Scientist: The target is protein RnfH from Burkholderiales: MAQADMVRISVCYARPDSVFLKEFDVLQGTTIAAAIVSSGVQQVCPEIDPSTMRVGIYGKLKTPDTVVRTGDRVEIYRALTADPKLARRRRVQKTRESGTREGQKWLRGGA

The starting nanobody is: QLQLVESGGGLVQPGGSLRLSCAASGFTSDSDFMAWVRQPHGKGLEYIAQIWSKSGYIYYSDSVKGRFTISRDNAKNTLYLQMNSLKPEDTAMYYCAKSVEEGGRNRWYKGQGTQVTVSS

Predicted structure:
Amino acid sequence: MAQADMVRISVCYARPDSVFLKEFDVLQGTTIAAAIVSSGVQQVCPEIDPSTMRVGIYGKLKTPDTVVRTGDRVEIYRALTADPKLARRRRVQKTRESGTREGQKWLRGGA
Amino acid sequence: QLQLVESGGGLVQPGGSLRLSCAASGFTSDSDFMAWVRQPHGKGLEYIAQIWSKSGYIYYSDSVKGRFTISRDNAKNTLYLQMNSLKPEDTAMYYCAKSVEEGGRNRWYKGQGTQVTVSS
Repeated sequence: MAQADMVRISVCYARPDSVFLKEFDVLQGTTIAAAIVSSGVQQVCPEIDPSTMRVGIYGKLKTPDTVVRTGDRVEIYRALTADPKLARRRRVQKTRESGTREGQKWLRGGA
Repeated sequence: QLQLVESGGGLVQPGGSLRLSCAASGFTSDSDFMAWVRQPHGKGLEYIAQIWSKSGYIYYSDSVKGRFTISRDNAKNTLYLQMNSLKPEDTAMYYCAKSVEEGGRNRWYKGQGTQVTVSS
């Protein structure tokens, strides 16, 4: 069995303090979803959830079943939907603001 | 001669089971990973299960997680896919694929495939 036809792509995922970027070959006909899996990005960045991730090519959103072509840079965007942990952080921040600690500090310390 | 030969496909009723086998021969290195990929008619390839040789990490797509099990027999150089609780949406050509590092670049090899059809 001969070598299969391939296309060369890159997969990119940016975190606040680091970037995953890998250039590699995938089988011709590979979808964005499959390319992300074969990149191994989930081993390094386990927060990526294939069922909810937003993906694109060169800044344009694409469906995960889009077939990649040579030269494509597949981009994984952080999820826009509320994460339970993020929703909890927002509620905590809202509680701190409504608790008026800064106002109490003013009244008590006058400092 | 590098070969990947799939077997075990066929027609099965919903809720049924199949076990796919992939015999690998001629490969001198077990360097990156092996995978089961499927292609529904008229659609792109979907990687549904992968096993990384070095780390031992196993991946399943959400569409098959809990129903399919990838395994490997290194002595026989054979990859397996146990498919349980099959659904009509699992109908596809199933390919065994292997990524091999050659000269600092990964190369993909894919077999001819075995058809799985889930239908009443």

All structures and binding effects here are predictions from scoring modelled interfaces, not measurements.

Numbering sequentially along each chain, what do the binder changes F33N, W52T and N106T do together?

Colleague: Computed binding goes up, and this mutant becomes the parent. The starting design has no reliable placement on the target, but this one does. Asn33 grazes target Ser38, Thr52 target Val37, and Thr106 target Met6 and Asp25. Removing bulky aromatics may let the surfaces meet, though no single change can take the credit.

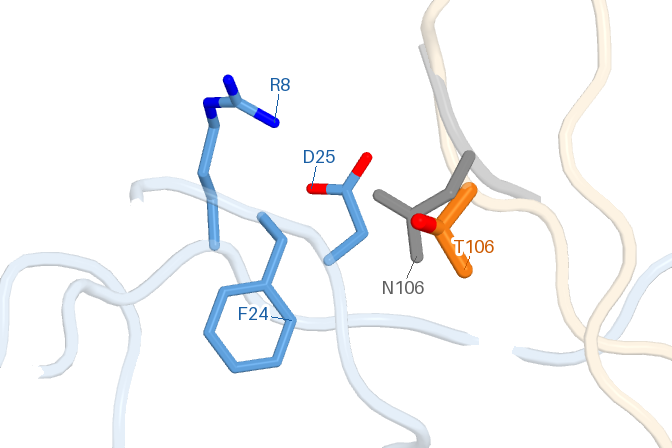
N106T near target Arg8, Phe24 and Asp25, with the old side chain gray, the new one orange and target residues blue. Throughout, dashed lines are the polar contacts of just the one model drawn; the text goes by what most predictions agree on, which may be fewer bonds.

Scientist: What about Y57N with T106H?

Colleague: That scores far below the parent, with no dependable pose. In the parent, Tyr57 hydrogen-bonds to the backbone of target Gln42 and rests against Gln42 and Gln43. Asparagine is probably too short to do the same, although His106 could also contribute.

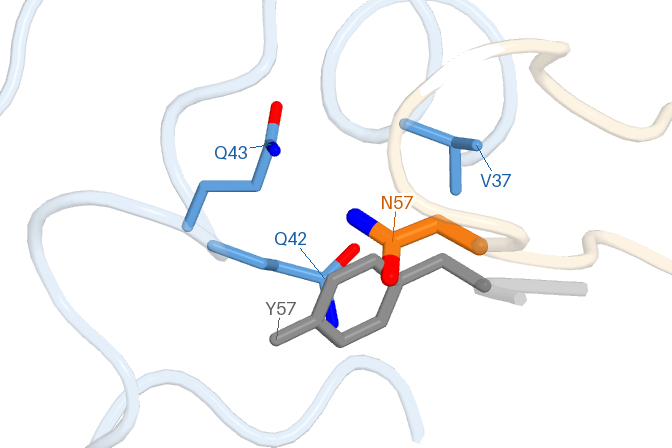
Y57N beside target Val37, Gln42 and Gln43.

Scientist: And R107K alone?

Colleague: Computed binding is about level, so the parent stays. Both side chains are long and positive, and both only brush target Gln3 and Met6.

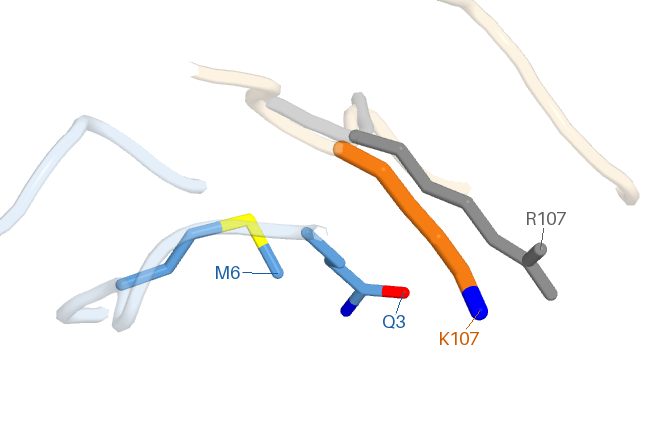
R107K near target Gln3 and Met6.

Scientist: How does N33F with Y109K fare?

Colleague: Computed binding goes down sharply, and the placement becomes uncertain. The mutant gives up the Tyr109 ring that lies against target Met1 and Gln3, and restores bulk near target Ser38. Either could be responsible.

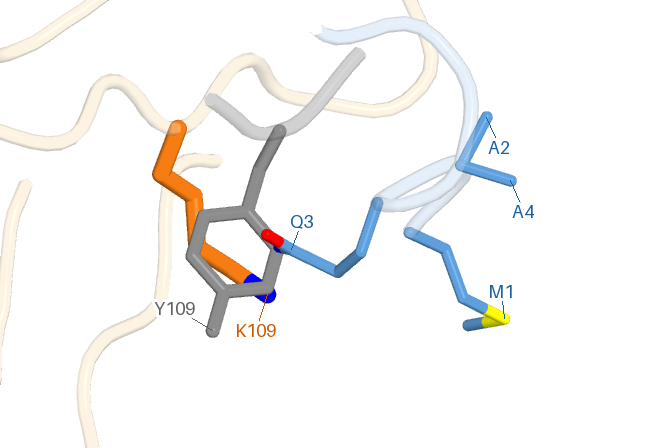
Y109K beside target Met1, Ala2, Gln3 and Ala4.

Scientist: What happens with D32N and T106N?

Colleague: The mutant scores about the same and is not kept. Position 32 has no lasting target contact either way. Asn106 sits against target Asp25 and hydrogen-bonds to its backbone, and binder Ala97 meets target Leu27, but these added contacts bring no clear benefit.

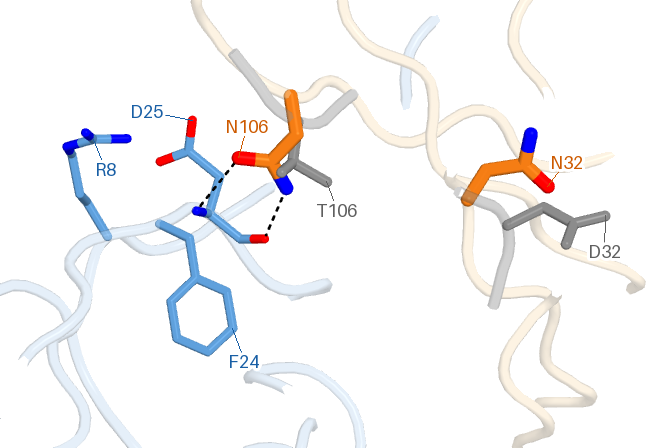
T106N and D32N, with target Arg8, Phe24 and Asp25.

Scientist: And Y57N, R107Y and W108S together?

Colleague: They score far below the parent, without a settled pose. The parent's Trp108 nestles against target Met6, Val26 and Leu27 and hydrogen-bonds to the backbones of Ala4 and Asp25. Serine is unlikely to cover that hydrophobic patch, but the loss of Tyr57 and the change at 107 leave the cause unresolved.

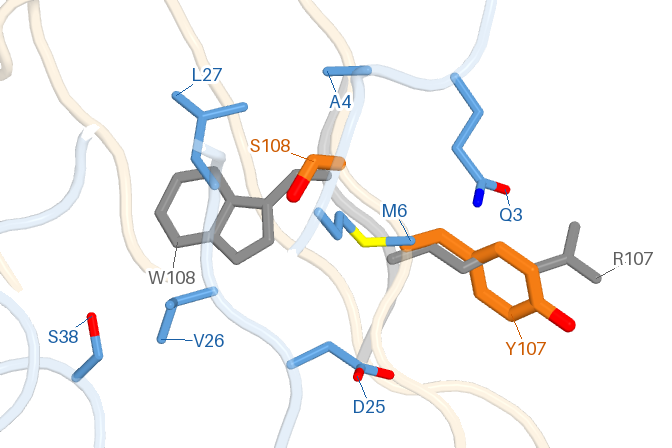
W108S and R107Y laid onto the parent's pose, near target Gln3, Met6, Val26 and Leu27.

Scientist: What does K54D do?

Colleague: Computed binding goes up, making this the new parent. Lys54 has no steady partner, whereas Asp54 lightly touches target Gln43. Binder Tyr59 also loses contact with target Val37. A shorter or negative side chain may suit this spot, though the contacts explain little.

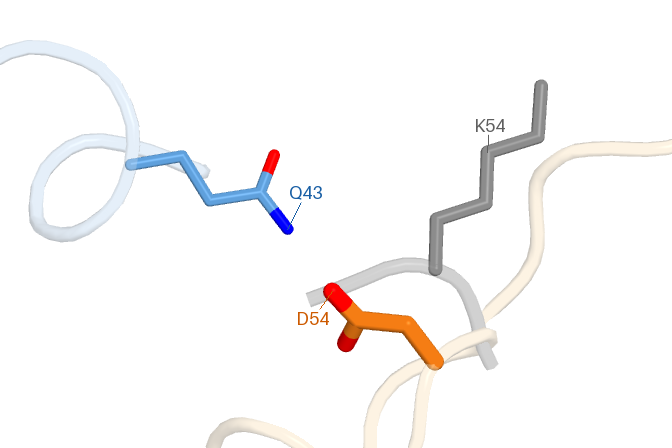
K54D beside target Gln43.

Scientist: How about S31N, D54K and T106N?

Colleague: This mutant scores below the parent. Position 31 stays out of contact, and Lys54 loses the touch on target Gln43. Asn106 again bonds to the backbone of target Asp25, while binder Tyr59 and Arg107 gain contacts with target Val37 and Met6, respectively. Undoing the helpful K54D is the likeliest cause of the drop.

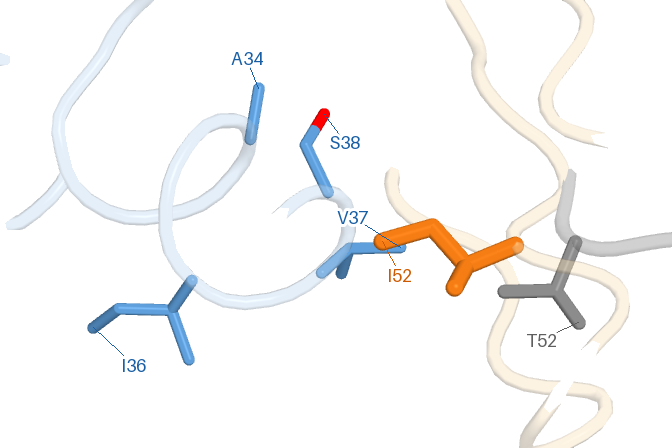
WAIT



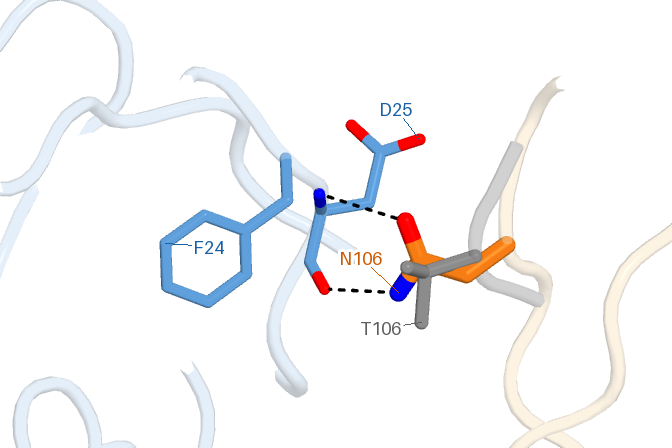
T106N beside target Phe24 and Asp25.

Scientist: What comes of V100Q with R107K?

Colleague: It scores above the parent, and both changes carry forward. Position 100 has no stable contact before or after, and Lys107 rests on target Gln3 as arginine does. Elsewhere, binder Gln50 gains a hydrogen bond to the backbone of target Ala34, and binder Arg105 meets target Arg8. R107K alone is neutral on an earlier parent, which hints at an indirect effect of Gln100 without establishing it.

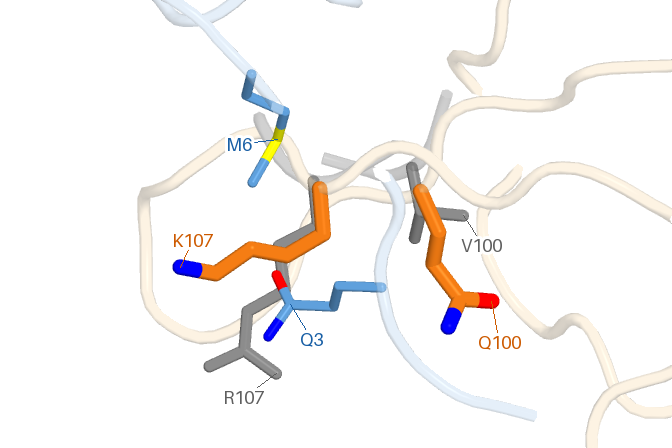
R107K and V100Q, with target Gln3 and Met6.

Scientist: And T52L?

Colleague: Computed binding goes down. Thr52 only skims target Val37 and Gln43, while leucine presses against Gln43. Binder Asn33 gains a hydrogen bond to the backbone of target Ser38, but Tyr109 loses target Ala2. The extra bulk may shift how the binder sits.

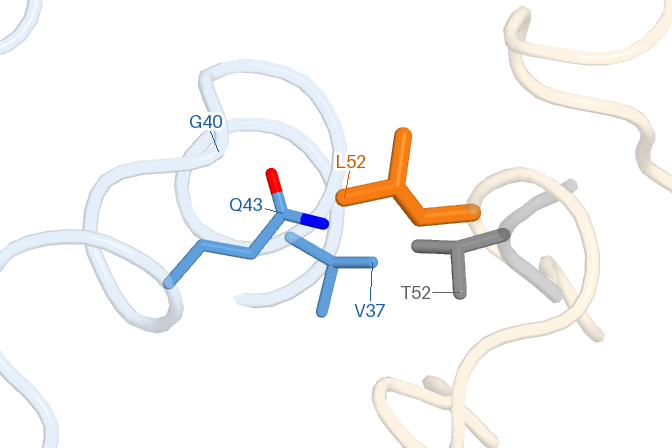
T52L near target Val37, Gly40 and Gln43.

Scientist: What about T106Y?

Colleague: It scores far below the parent and has no reliable placement. Thr106 only grazes target Met6 and Asp25. Since asparagine appears tolerated here, the large ring may simply lack room.

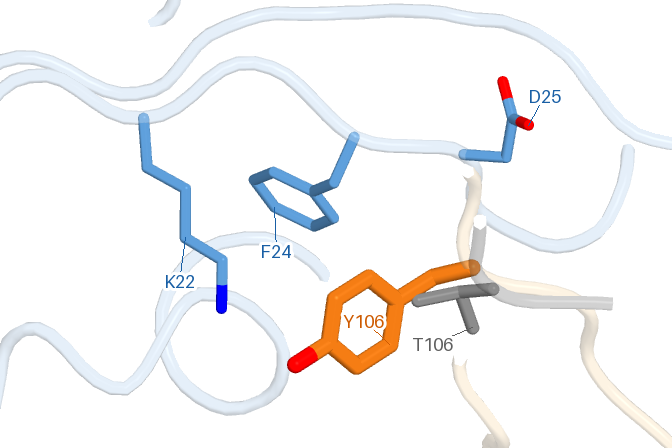
T106Y near target Lys22, Phe24 and Asp25.

Scientist: How does T52Y compare with the parent?

Colleague: Computed binding goes down steeply. Tyrosine reaches target Gly40 and Gln43, and binder Asn33 again bonds to target Ser38. However, Arg105 loses target Arg8 and Tyr109 loses target Ala2. As with leucine, local gains seem to cost fit elsewhere.

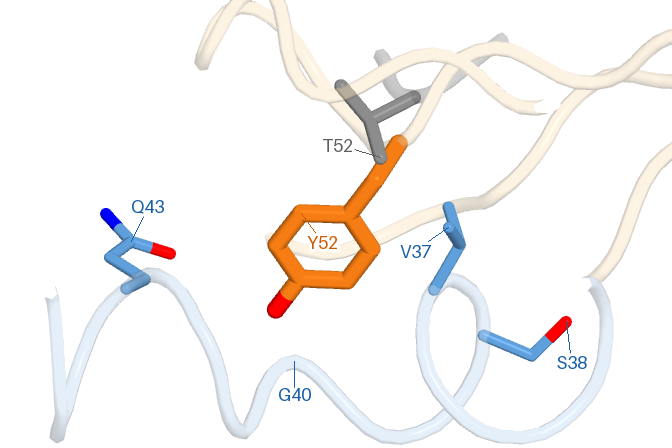
T52Y among target Val37, Ser38, Gly40 and Gln43.

Scientist: What does Y57L do?

Colleague: It scores below the parent. Leucine still lies against target Gln42 but loses the hydrogen bond to its backbone and the contact with Gln43. Binder Gln50 also loses its bond to target Ala34. Hydrophobic bulk alone apparently cannot replace tyrosine's reach and hydroxyl.

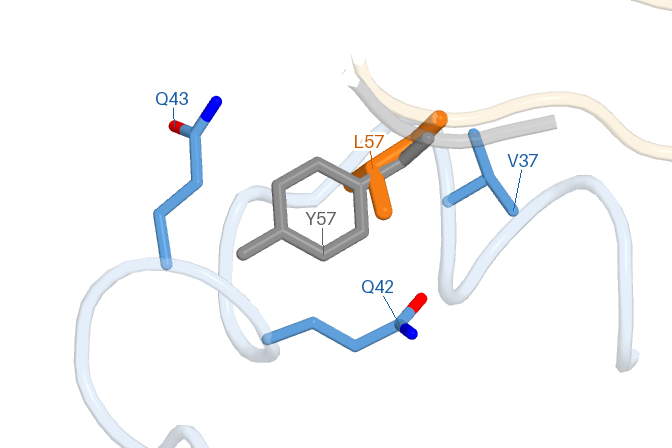
Y57L beside target Val37, Gln42 and Gln43.

Scientist: And Y59P?

Colleague: Computed binding goes far down. Proline keeps contact with target Ala33 and Ala34 and adds Val37, but loses tyrosine's hydrogen bond and packing with Thr31. Binder Tyr47 leaves target Leu27 and Gly29, and Tyr57 loses its bond to target Gln42 while meeting target Val37 and Pro50. Proline may distort the binder's strand and shift the interface.

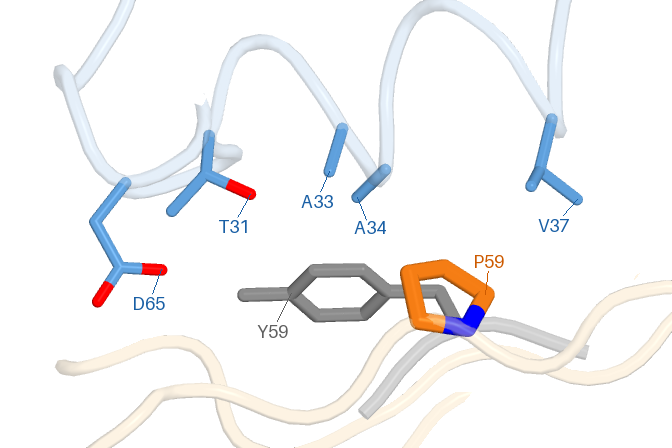
Y59P near target Thr31, Ala33, Ala34, Val37 and Asp65.

Scientist: What about Y57N, Y59I and W108M?

Colleague: The mutant scores far below the parent, with no trustworthy pose. It replaces aromatics that each supply both packing and hydrogen bonding. Isoleucine and methionine remain hydrophobic but lack the rings and their polar groups. The individual costs cannot be separated.

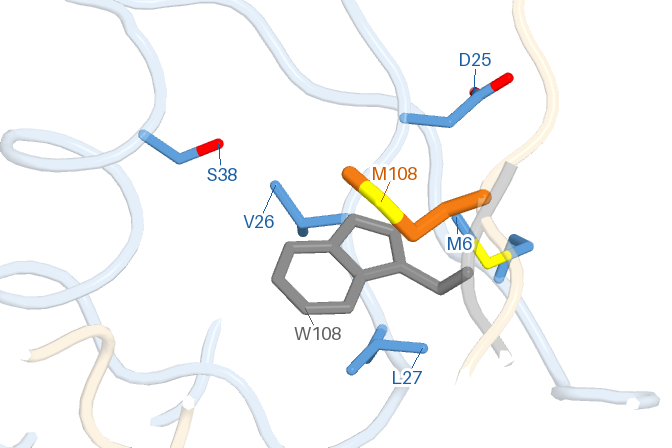
W108M near target Met6, Asp25, Val26, Leu27 and Ser38.

Scientist: How do N33F and K107R fare?

Colleague: Computed binding goes down a long way. Phe33 presses on target Ser38, which asparagine only brushes, and Arg107 hydrogen-bonds to target Gln3, while Tyr109 loses target Ala2. Given the earlier tie between lysine and arginine, bulk at 33 is the likelier cause.

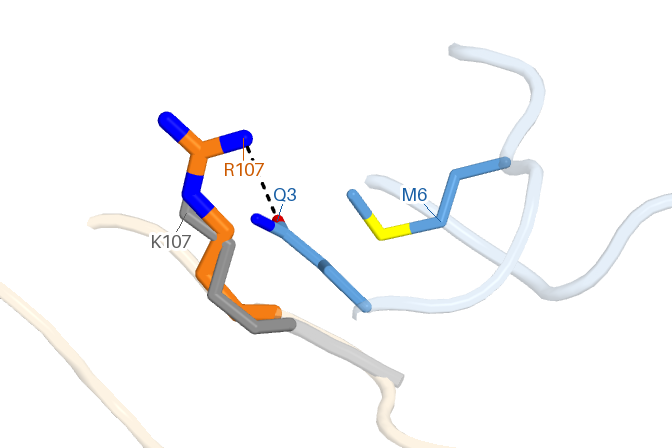
K107R beside target Gln3 and Met6.

Scientist: And D32N with D54S?

Colleague: That scores far below the parent. Neither position has a steady target contact in this parent or the mutant, and the only contact lost is between binder Tyr109 and target Ala2. Removing two negative charges might alter electrostatics or loop shape, but the contacts do not explain so large a drop.

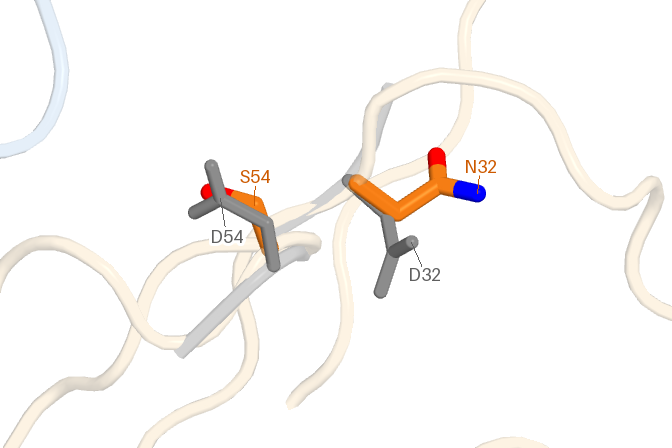
D54S and D32N, with the parent laid onto the mutant's pose and no target residue close enough to draw.

Scientist: What does Y109R do?

Colleague: Computed binding goes down sharply. Tyr109 lies along target Met1, Ala2 and Gln3, whereas arginine finds no steady partner. Binder Leu4, Gln50 and Lys107 also lose contacts with target Met1, Ala34 and Gln3, respectively. The ring probably helps hold the target's N-terminus in place.

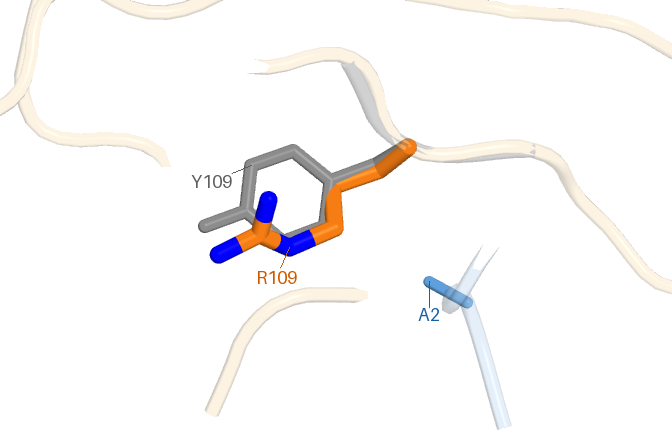
Y109R near target Ala2, with the parent laid onto the mutant's pose.

Scientist: Which design is best overall?

Colleague: The one carrying F33N, W52T, K54D, V100Q, N106T and R107K. It scores far above the start and has a confidently predicted interface: QLQLVESGGGLVQPGGSLRLSCAASGFTSDSDNMAWVRQPHGKGLEYIAQITSDSGYIYYSDSVKGRFTISRDNAKNTLYLQMNSLKPEDTAMYYCAKSQEEGGRTKWYKGQGTQVTVSS

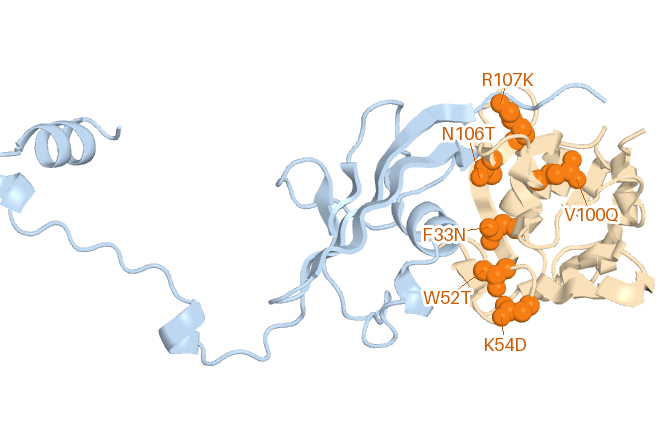
The final complex, with the target pale blue, the binder pale orange and side chains that differ from the start as orange spheres.

Scientist: So what does this target want from a binder?

Colleague: The predictions favor aromatics as anchors. Trp108 covers target Met6, Val26 and Leu27, and Tyr109 lies along the target's N-terminus. Tyr57 and Tyr59 combine packing with hydrogen bonds to target Gln42 and Thr31. Single changes support those three tyrosines, while the case for Trp108 rests on contacts and combined changes. Binder Tyr47 and Gln50 add contacts around target Ala34, and Arg105 forms a salt bridge with target Asp25, though none of these is varied.

Around the anchors, the predictions favor small polar residues: threonine at 52, aspartate at 54, threonine or asparagine at 106, and probably asparagine at 33. Lysine or arginine appears acceptable at 107, and Gln100 is favored alongside Lys107. They disfavor larger side chains at 52, aromatics at 106 and probably 33, proline at 59, a positive residue replacing Tyr109, and removing the charges at 32 and 54 together. Extra contacts alone do not reliably raise computed binding.